# A minibinder on the β-sheet of an antibiotic biosynthesis monooxygenase

The surface covered by the binder was mostly β-sheet: a patch of aromatic and aliphatic side chains, bordered by strands available for backbone pairing and by several basic residues. It belonged to an antibiotic biosynthesis monooxygenase from Eubacteriales. All structures and outcomes described here were computed, and none was tested by experiment.

Target sequence: MCGRGILFNVNENIVKCGLESSYIRFVRDLNRYLLAKYPNFYLGLQLYRDRSIPNVFHVIAAYRDVPGIYAVAPIISKRIGDIYESVWGNSVQRTSIVSFLNSKKINL

Starting binder, 69 residues: GITISLEELFEILKKLGFEKLKKKLKFEPVEDEDDKNLSKEIKELRIVILYFIQLKDEVVKIVEEALSQ

Computed backbone of the complex, before any changes:
């Protein structure tokens, strides 16, 4: 990764109360799936949980900023969305907070 | 506004801000054994993103102070 950045996506996920443990396990499985399926682009994810509202989560995913990432990103995003819809439907409400924030240049 | 890299922001916060701001973070990491497979760089940048998103005004103040030095 000489001289190239990392692109970050951040999504908020509001999970139906009582499903939080199942959701955490799902995110771990999703991470392993994406690492296996998109090894040239996907660098992994981290799950965060609201300290006060225990069914609210943030997922931060990292991607290599390499040639082709912007052509592939909509494909990966659609696959993830389809997986969420298939597994959770209305039990998880997912919202994009940040799309493809480049680690080399942010504006404060 | 100020334009910097996440790496630069991390270094500023490491010196001047993390201890002051950590208690103000709304979100905490969920422990995952798979995280040991991530590079230190990615882990650090994700932490900075949380501060940037959740505490932007505080982060801006710290960066402005650091640059005025």
């Amino acid at each position: 990764m000489c001289g190239r950045g990392i692109l970050f996506n951040v999504n908020e996920n509001i999970v139906k109360c009582g499903l939080e443990s199942s959701y955490i396990r799902f995110v771990r499985d999703l991470n392993r799936y994406l690492l296996a399926k998109y090894p040239n682009f996907y660098l992994g994810l981290q799950l965060y949980r609201d300290r006060s509202i225990p069914n609210v989560f943030h997922v931060i995913a990292a991607y290599r900023d390499v040639p082709g990432i912007y052509a592939v990103a909509p494909i990966i995003s659609k696959r993830i969305g389809d997986i969420y819809e298939s597994v959770w439907g209305n039990s998880v409400q997912r919202t994009s907070i940040v799309s493809f924030l480049n680690s080399k240049k942010i504006n404060l | 506004g100020i334009t910097i890299s996440l790496e630069e922001l991390f270094e500023i916060l490491k010196k001047l801000g993390f201890e002051k701001l950590k208690k103000k973070l709304k979100f905490e990491p969920v422990e995952d054994e798979d995280d040991k497979n991530l590079s230190k760089e990615i882990k650090e940048l994700r932490i900075v993103i949380l501060y940037f998103i959740q505490l932007k005004d505080e982060v801006v103040k710290i960066v402005e102070e650091a640059l005025s030095q």

The binder's first strand paired with target Ile106 and Leu108, while its second strand and flanking loops followed the target from Leu47 to Arg51. Its third helix lay across target Phe8, Tyr48 and Ile60, and an acidic loop met target Arg28 and Arg32. Each design was made from, and compared with, the best design so far.

## 1. T3V and V30W

Together, T3V and V30W were predicted to destabilize the complex. Lacking a hydroxyl, binder Val3 lost the hydrogen bond to target Asn107. Binder Trp30 kept its backbone pairing with target Leu47 but gave up contact with Tyr48 and a hydrogen bond to Gln46. Either edit could have been responsible, and neither was kept.

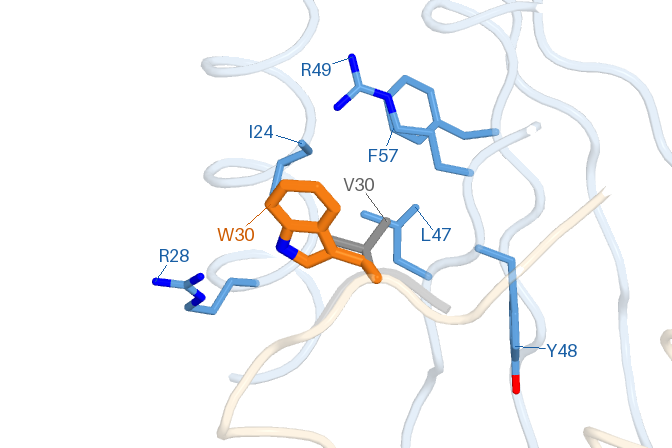
V30W beside target Ile24, Leu47, Tyr48 and Arg49, with the old side chain gray, the new one orange and target residues blue. In every panel, a dashed line is a polar contact in that particular model; the discussion ignores those that don't recur across predictions.

## 2. F27D

F27D left predicted stability about the same. The binder's phenylalanine had touched a broad patch, including target Val56 and Phe57. Aspartate covered less and sat near the like charge of target Asp50, but formed a hydrogen bond to His58 that may have offset those costs. Phenylalanine stayed.

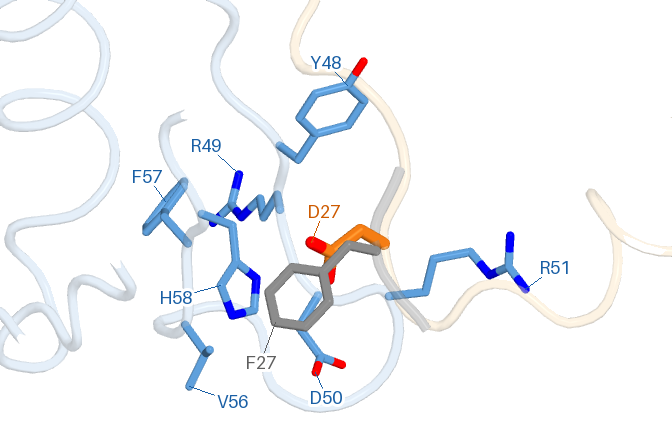
F27D among target Tyr48, Asp50, Val56 and His58.

## 3. F52I

F52I was predicted to stabilize the complex and was carried forward. In the third helix, binder Phe52 had reached target Leu101, Ile106 and Leu108, whereas isoleucine touched only Leu108. The smaller side chain may have fitted with less strain, but the contacts alone did not explain the gain.

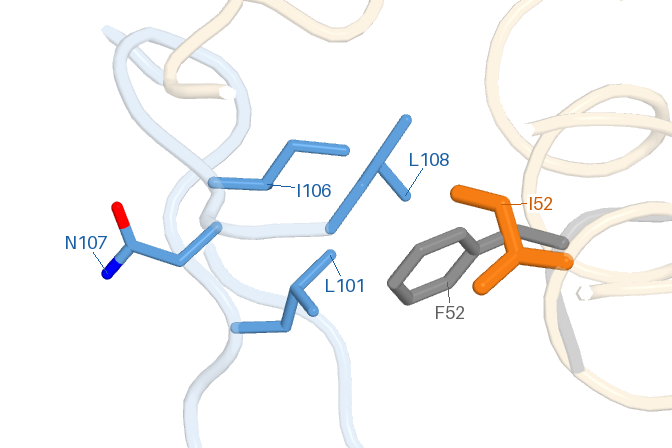
F52I near target Leu101, Ile106 and Leu108.

## 4. I4S and L45S

Combining I4S with L45S destabilized the predicted complex, and both were dropped. Binder Ile4 had paired with the backbone of target Ile106 and rested against Leu108; serine made no lasting contact. Binder Ser45 still touched target Phe8, but the binder shifted and its first strand lost neighboring hydrogen bonds. Removing hydrophobic support plausibly loosened that strand, though the two edits could not be separated.

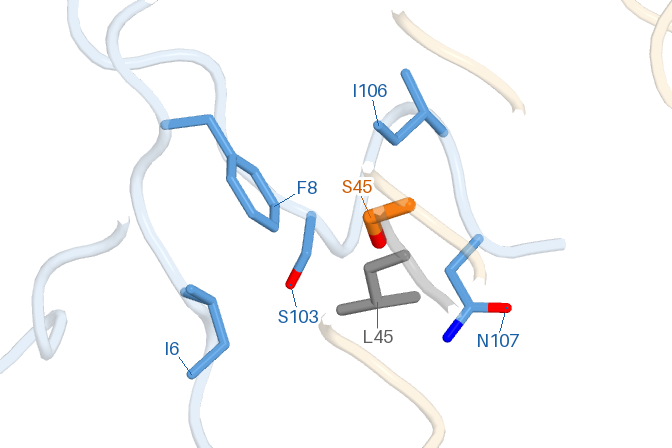
L45S near target Ile6, Phe8 and Ile106.

## 5. I4V and F27H

The design carrying I4V and F27H was predicted to destabilize the complex severely and was discarded. The edits altered hydrophobic residues in both binder strands, one facing target Ile106 and Leu108, the other Tyr48 and His58. The binder could no longer be placed reliably, so no new contacts were available to explain the result.

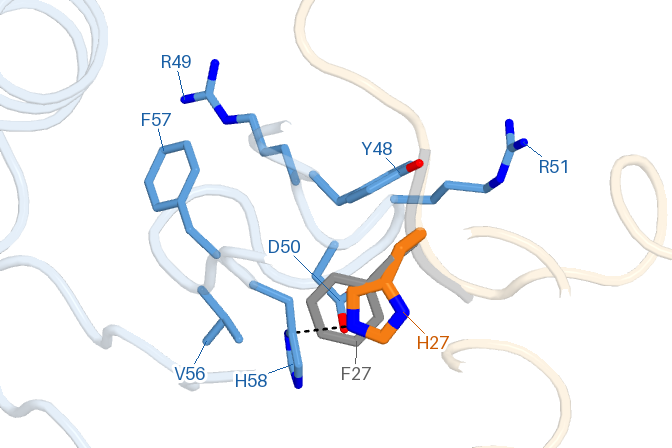
F27H with target Tyr48, Asp50 and His58.

## 6. F27D

Tried again, now alongside binder Ile52, F27D made no appreciable difference to predicted stability and was not retained. The hydrogen bond to target His58 reappeared, and binder Lys26 again lost its salt bridge to target Asp50, suggesting a similar balance of gains and losses.

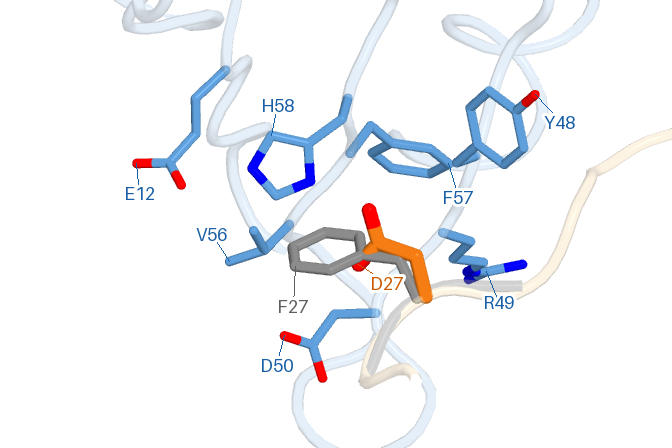
F27D near target Glu12, Tyr48, Asp50 and His58.

## 7. S5K and R46W

With S5K and R46W, the modelled complex was about as stable as before. Binder Lys5 touched target Lys104, as serine had. Binder Trp46 extended the arginine's contacts with target Phe8, Gln46 and Ile60 to Gly44, Leu45 and Ala62, while some contacts elsewhere disappeared. The pair brought no net benefit despite this wider coverage and was set aside.

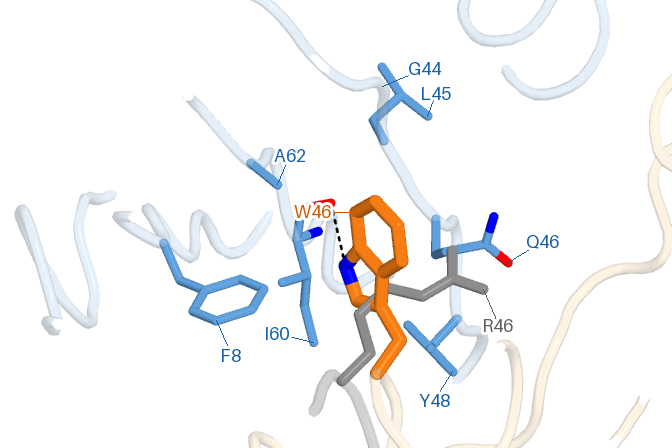
R46W against target Phe8, Gln46, Ile60 and Ala62.

## 8. L45I

A less stable complex was predicted for L45I, so leucine remained. Both isomers touched target Phe8, but the binder lost contacts with target Ile106 and Leu101 and a salt bridge to Lys104. Branching next to the backbone may have changed how the third helix sat against the binder's N-terminal segment, where those losses occurred.

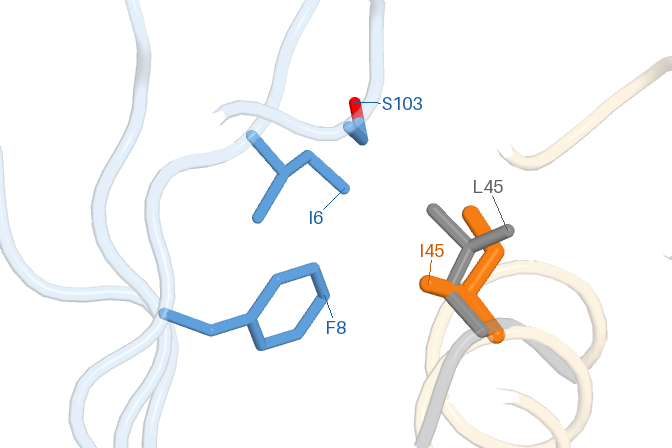
L45I beside target Ile6, Phe8 and Ser103.

## 9. F27D and R46D

Pairing F27D with R46D stabilized the predicted complex, and both edits entered the best design so far. Binder Asp27 again bonded to target His58. Binder Asp46 gave up the arginine's contacts with target Phe8 and Gln46, stayed against Ile60 and formed a hydrogen bond to Tyr48. Binder Leu38 and Ile42 also gained contacts. Since F27D alone had been neutral on this background, the comparison pointed to R46D, although its benefit may have depended on its partner.

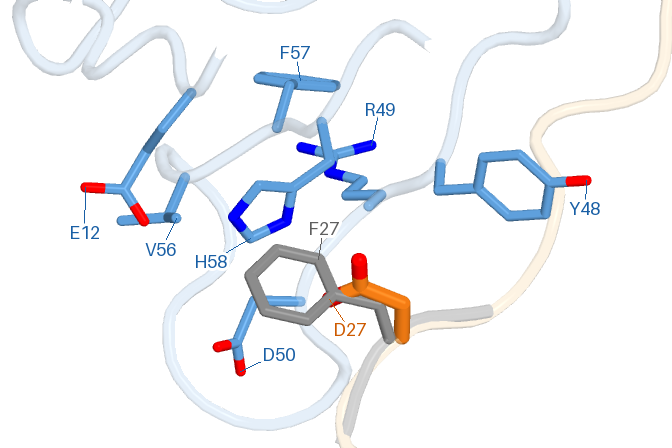
F27D beside target Tyr48, Arg49, Asp50 and His58.

## 10. L38V

Predicted stability held steady with L38V, which was not adopted. In the binder's loop, Leu38 had spanned target Leu43, Gly44 and Gln46, while the shorter valine reached only Gln46. The extra reach appeared dispensable.

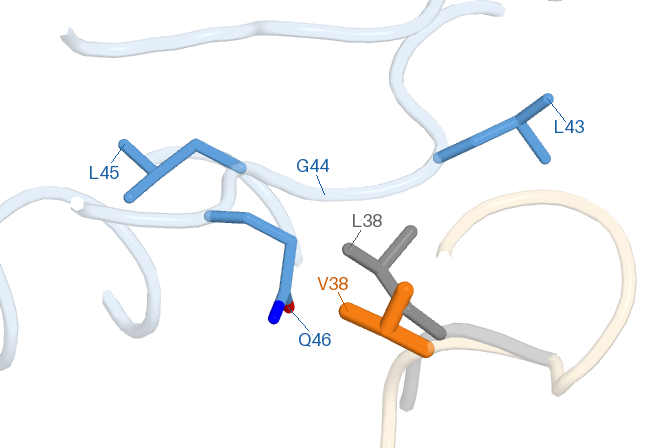
L38V next to target Leu43, Gly44 and Gln46.

## 11. D35E and E41D

D35E and E41D were predicted neither to stabilize nor to destabilize the complex. Binder Asp35 had only grazed target Asn31 and Leu45, and glutamate made no persistent contact. Binder position 41 stayed off the target in both forms. These peripheral edits preserved charge and probably had little to disturb; neither was kept.

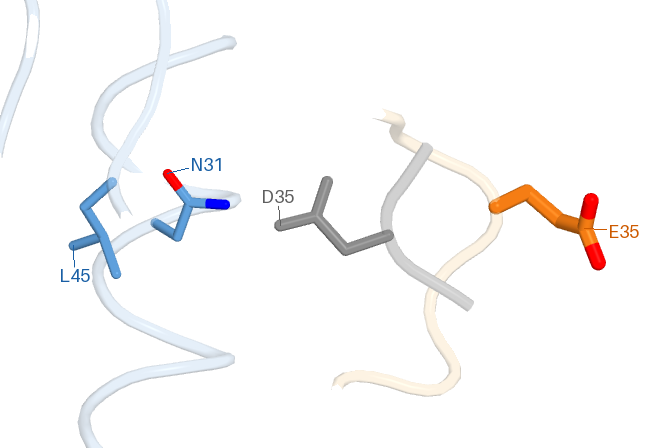
D35E near target Asn31 and Leu45.

## 12. K26Q

K26Q had essentially no effect on predicted stability and was left out. Binder Lys26 had already lost its salt bridge to target Asp50. Its remaining hydrogen bond, to target Arg51, ran between backbones, so glutamine could supply it too.

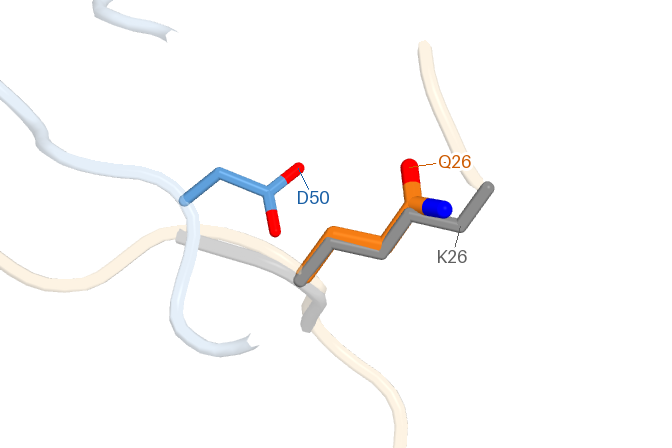
K26Q beside target Asp50.

## 13. L16Y and D46M

L16Y and D46M together were predicted to stabilize the complex, and both were carried forward. Binder Met46 traded the hydrogen bond to target Tyr48 for contact with Phe8, while remaining against Ile60. A flexible nonpolar chain plausibly suited this hydrophobic patch. Binder position 16, in the first helix, had no lasting target contact before or after, but tyrosine could have acted through the binder's fold, so neither edit could take sole credit.

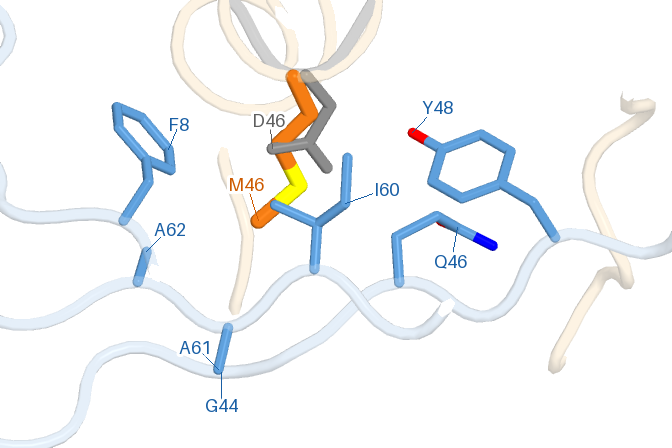
D46M among target Phe8, Tyr48 and Ile60.

## 14. K22L

The prediction for K22L was about unchanged, and lysine stayed. Binder Lys22, in the second helix, had merely brushed target Arg51, and losing that contact with leucine apparently cost little.

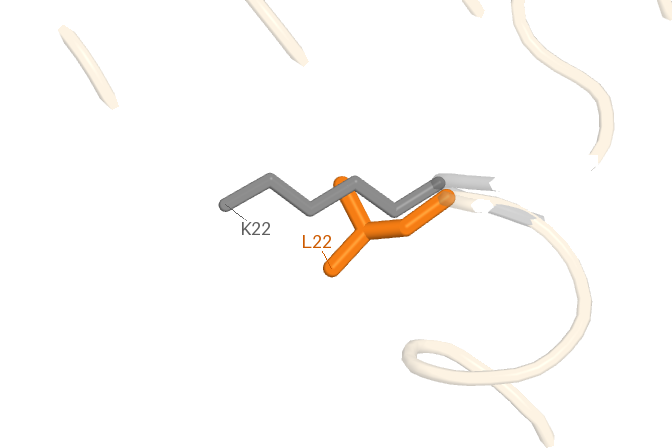
K22L, with no target residue near enough to be drawn.

## 15. I2Y and I4L

Introducing I2Y and I4L left the modelled complex similarly stable, and the pair was not retained. The binder's backbone pairing with target Ile106 and Leu108 survived, and binder Leu4 lay against both, as isoleucine had. The strand seemed to accept other bulky, largely nonpolar side chains.

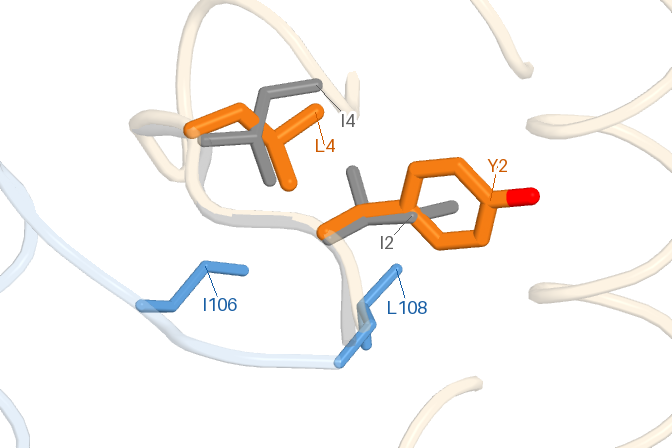
I2Y and I4L along target Ile106 and Leu108.

## 16. E7L

E7L was neutral for predicted stability and was passed over. Binder Glu7 had formed a salt bridge with target Lys104, whereas leucine only skimmed Ser103. The ion pair may have contributed little, as is common where water competes for the charges.

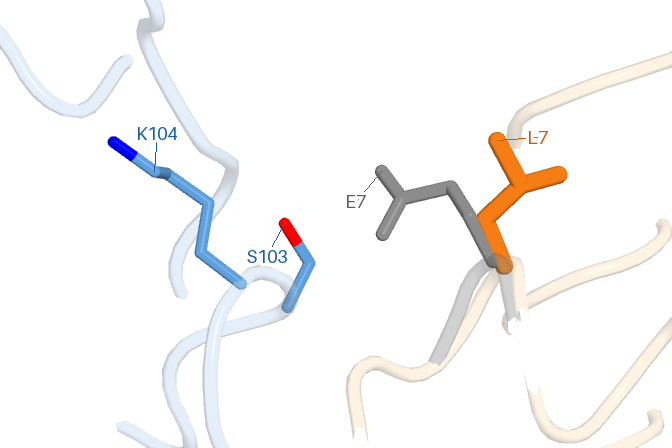
E7L near target Ser103 and Lys104.

## 17. K22I and D35S

K22I with D35S produced no clear change in predicted stability, and neither was adopted. Binder Ile22 remained at the fringe of target Arg51. Binder Ser35 lost the hydrogen bond that aspartate had by then formed with target Asn31 and only lightly touched Gln46, again suggesting a tolerant loop position.

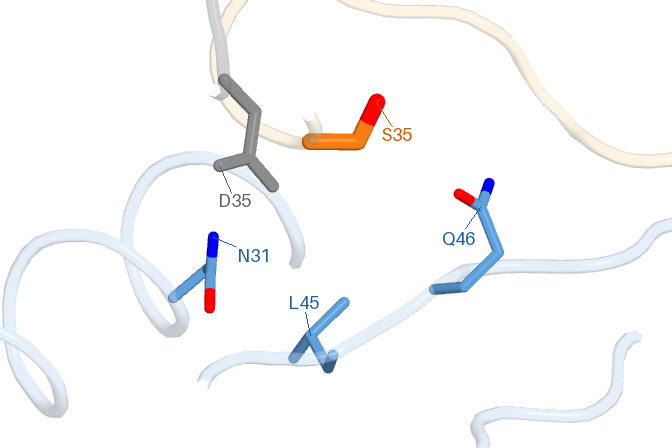
D35S near target Asn31, Leu45 and Gln46.

## The best design and the target's preferences

Design 13 was the best overall, differing from the start by L16Y, F27D, R46M and F52I. Its complex was predicted to be far more stable than the starting one, with a confidently modelled interface.

Final binder: GITISLEELFEILKKYGFEKLKKKLKDEPVEDEDDKNLSKEIKELMIVILYIIQLKDEVVKIVEEALSQ

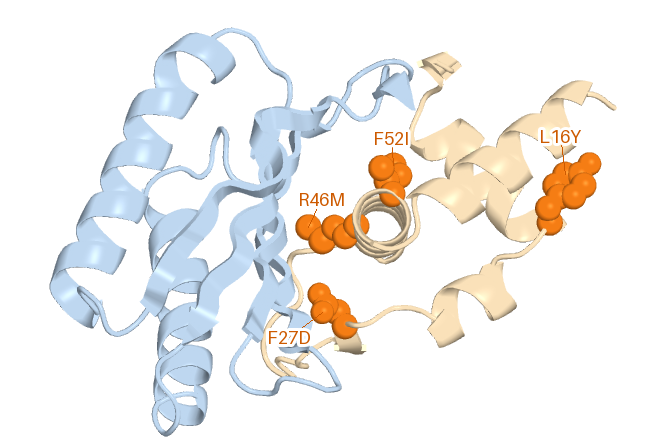
The final complex, with the target pale blue, the binder pale orange and side chains that differ from the start as orange spheres.

The predictions favored a binder held by backbone pairing at two sites: binder positions 2 and 4 against target Leu108 and Ile106, and positions 26 to 30 against target Leu47 to Arg51. Binder position 4 accommodated isoleucine or leucine. Position 27 accepted either a broadly contacting phenylalanine or an aspartate bonded to target His58.

Across the sheet, they favored a largely aliphatic helix face, with binder Ile42, Leu45, Met46, Ile49 and Leu50 covering target Phe8, Tyr48 and Ile60. Shape mattered: leucine was preferred to isoleucine at binder position 45, and isoleucine to phenylalanine at 52. At 46, designs improved from arginine to aspartate to methionine, each time with a companion edit. Binder positions 7, 22, 26, 35, 38 and 41 tolerated the side chains tried.

Besides L45I, the predictions argued against T3V with V30W, I4S with L45S, and above all I4V with F27H, each of which altered residues in or beside the binder's pairing strands.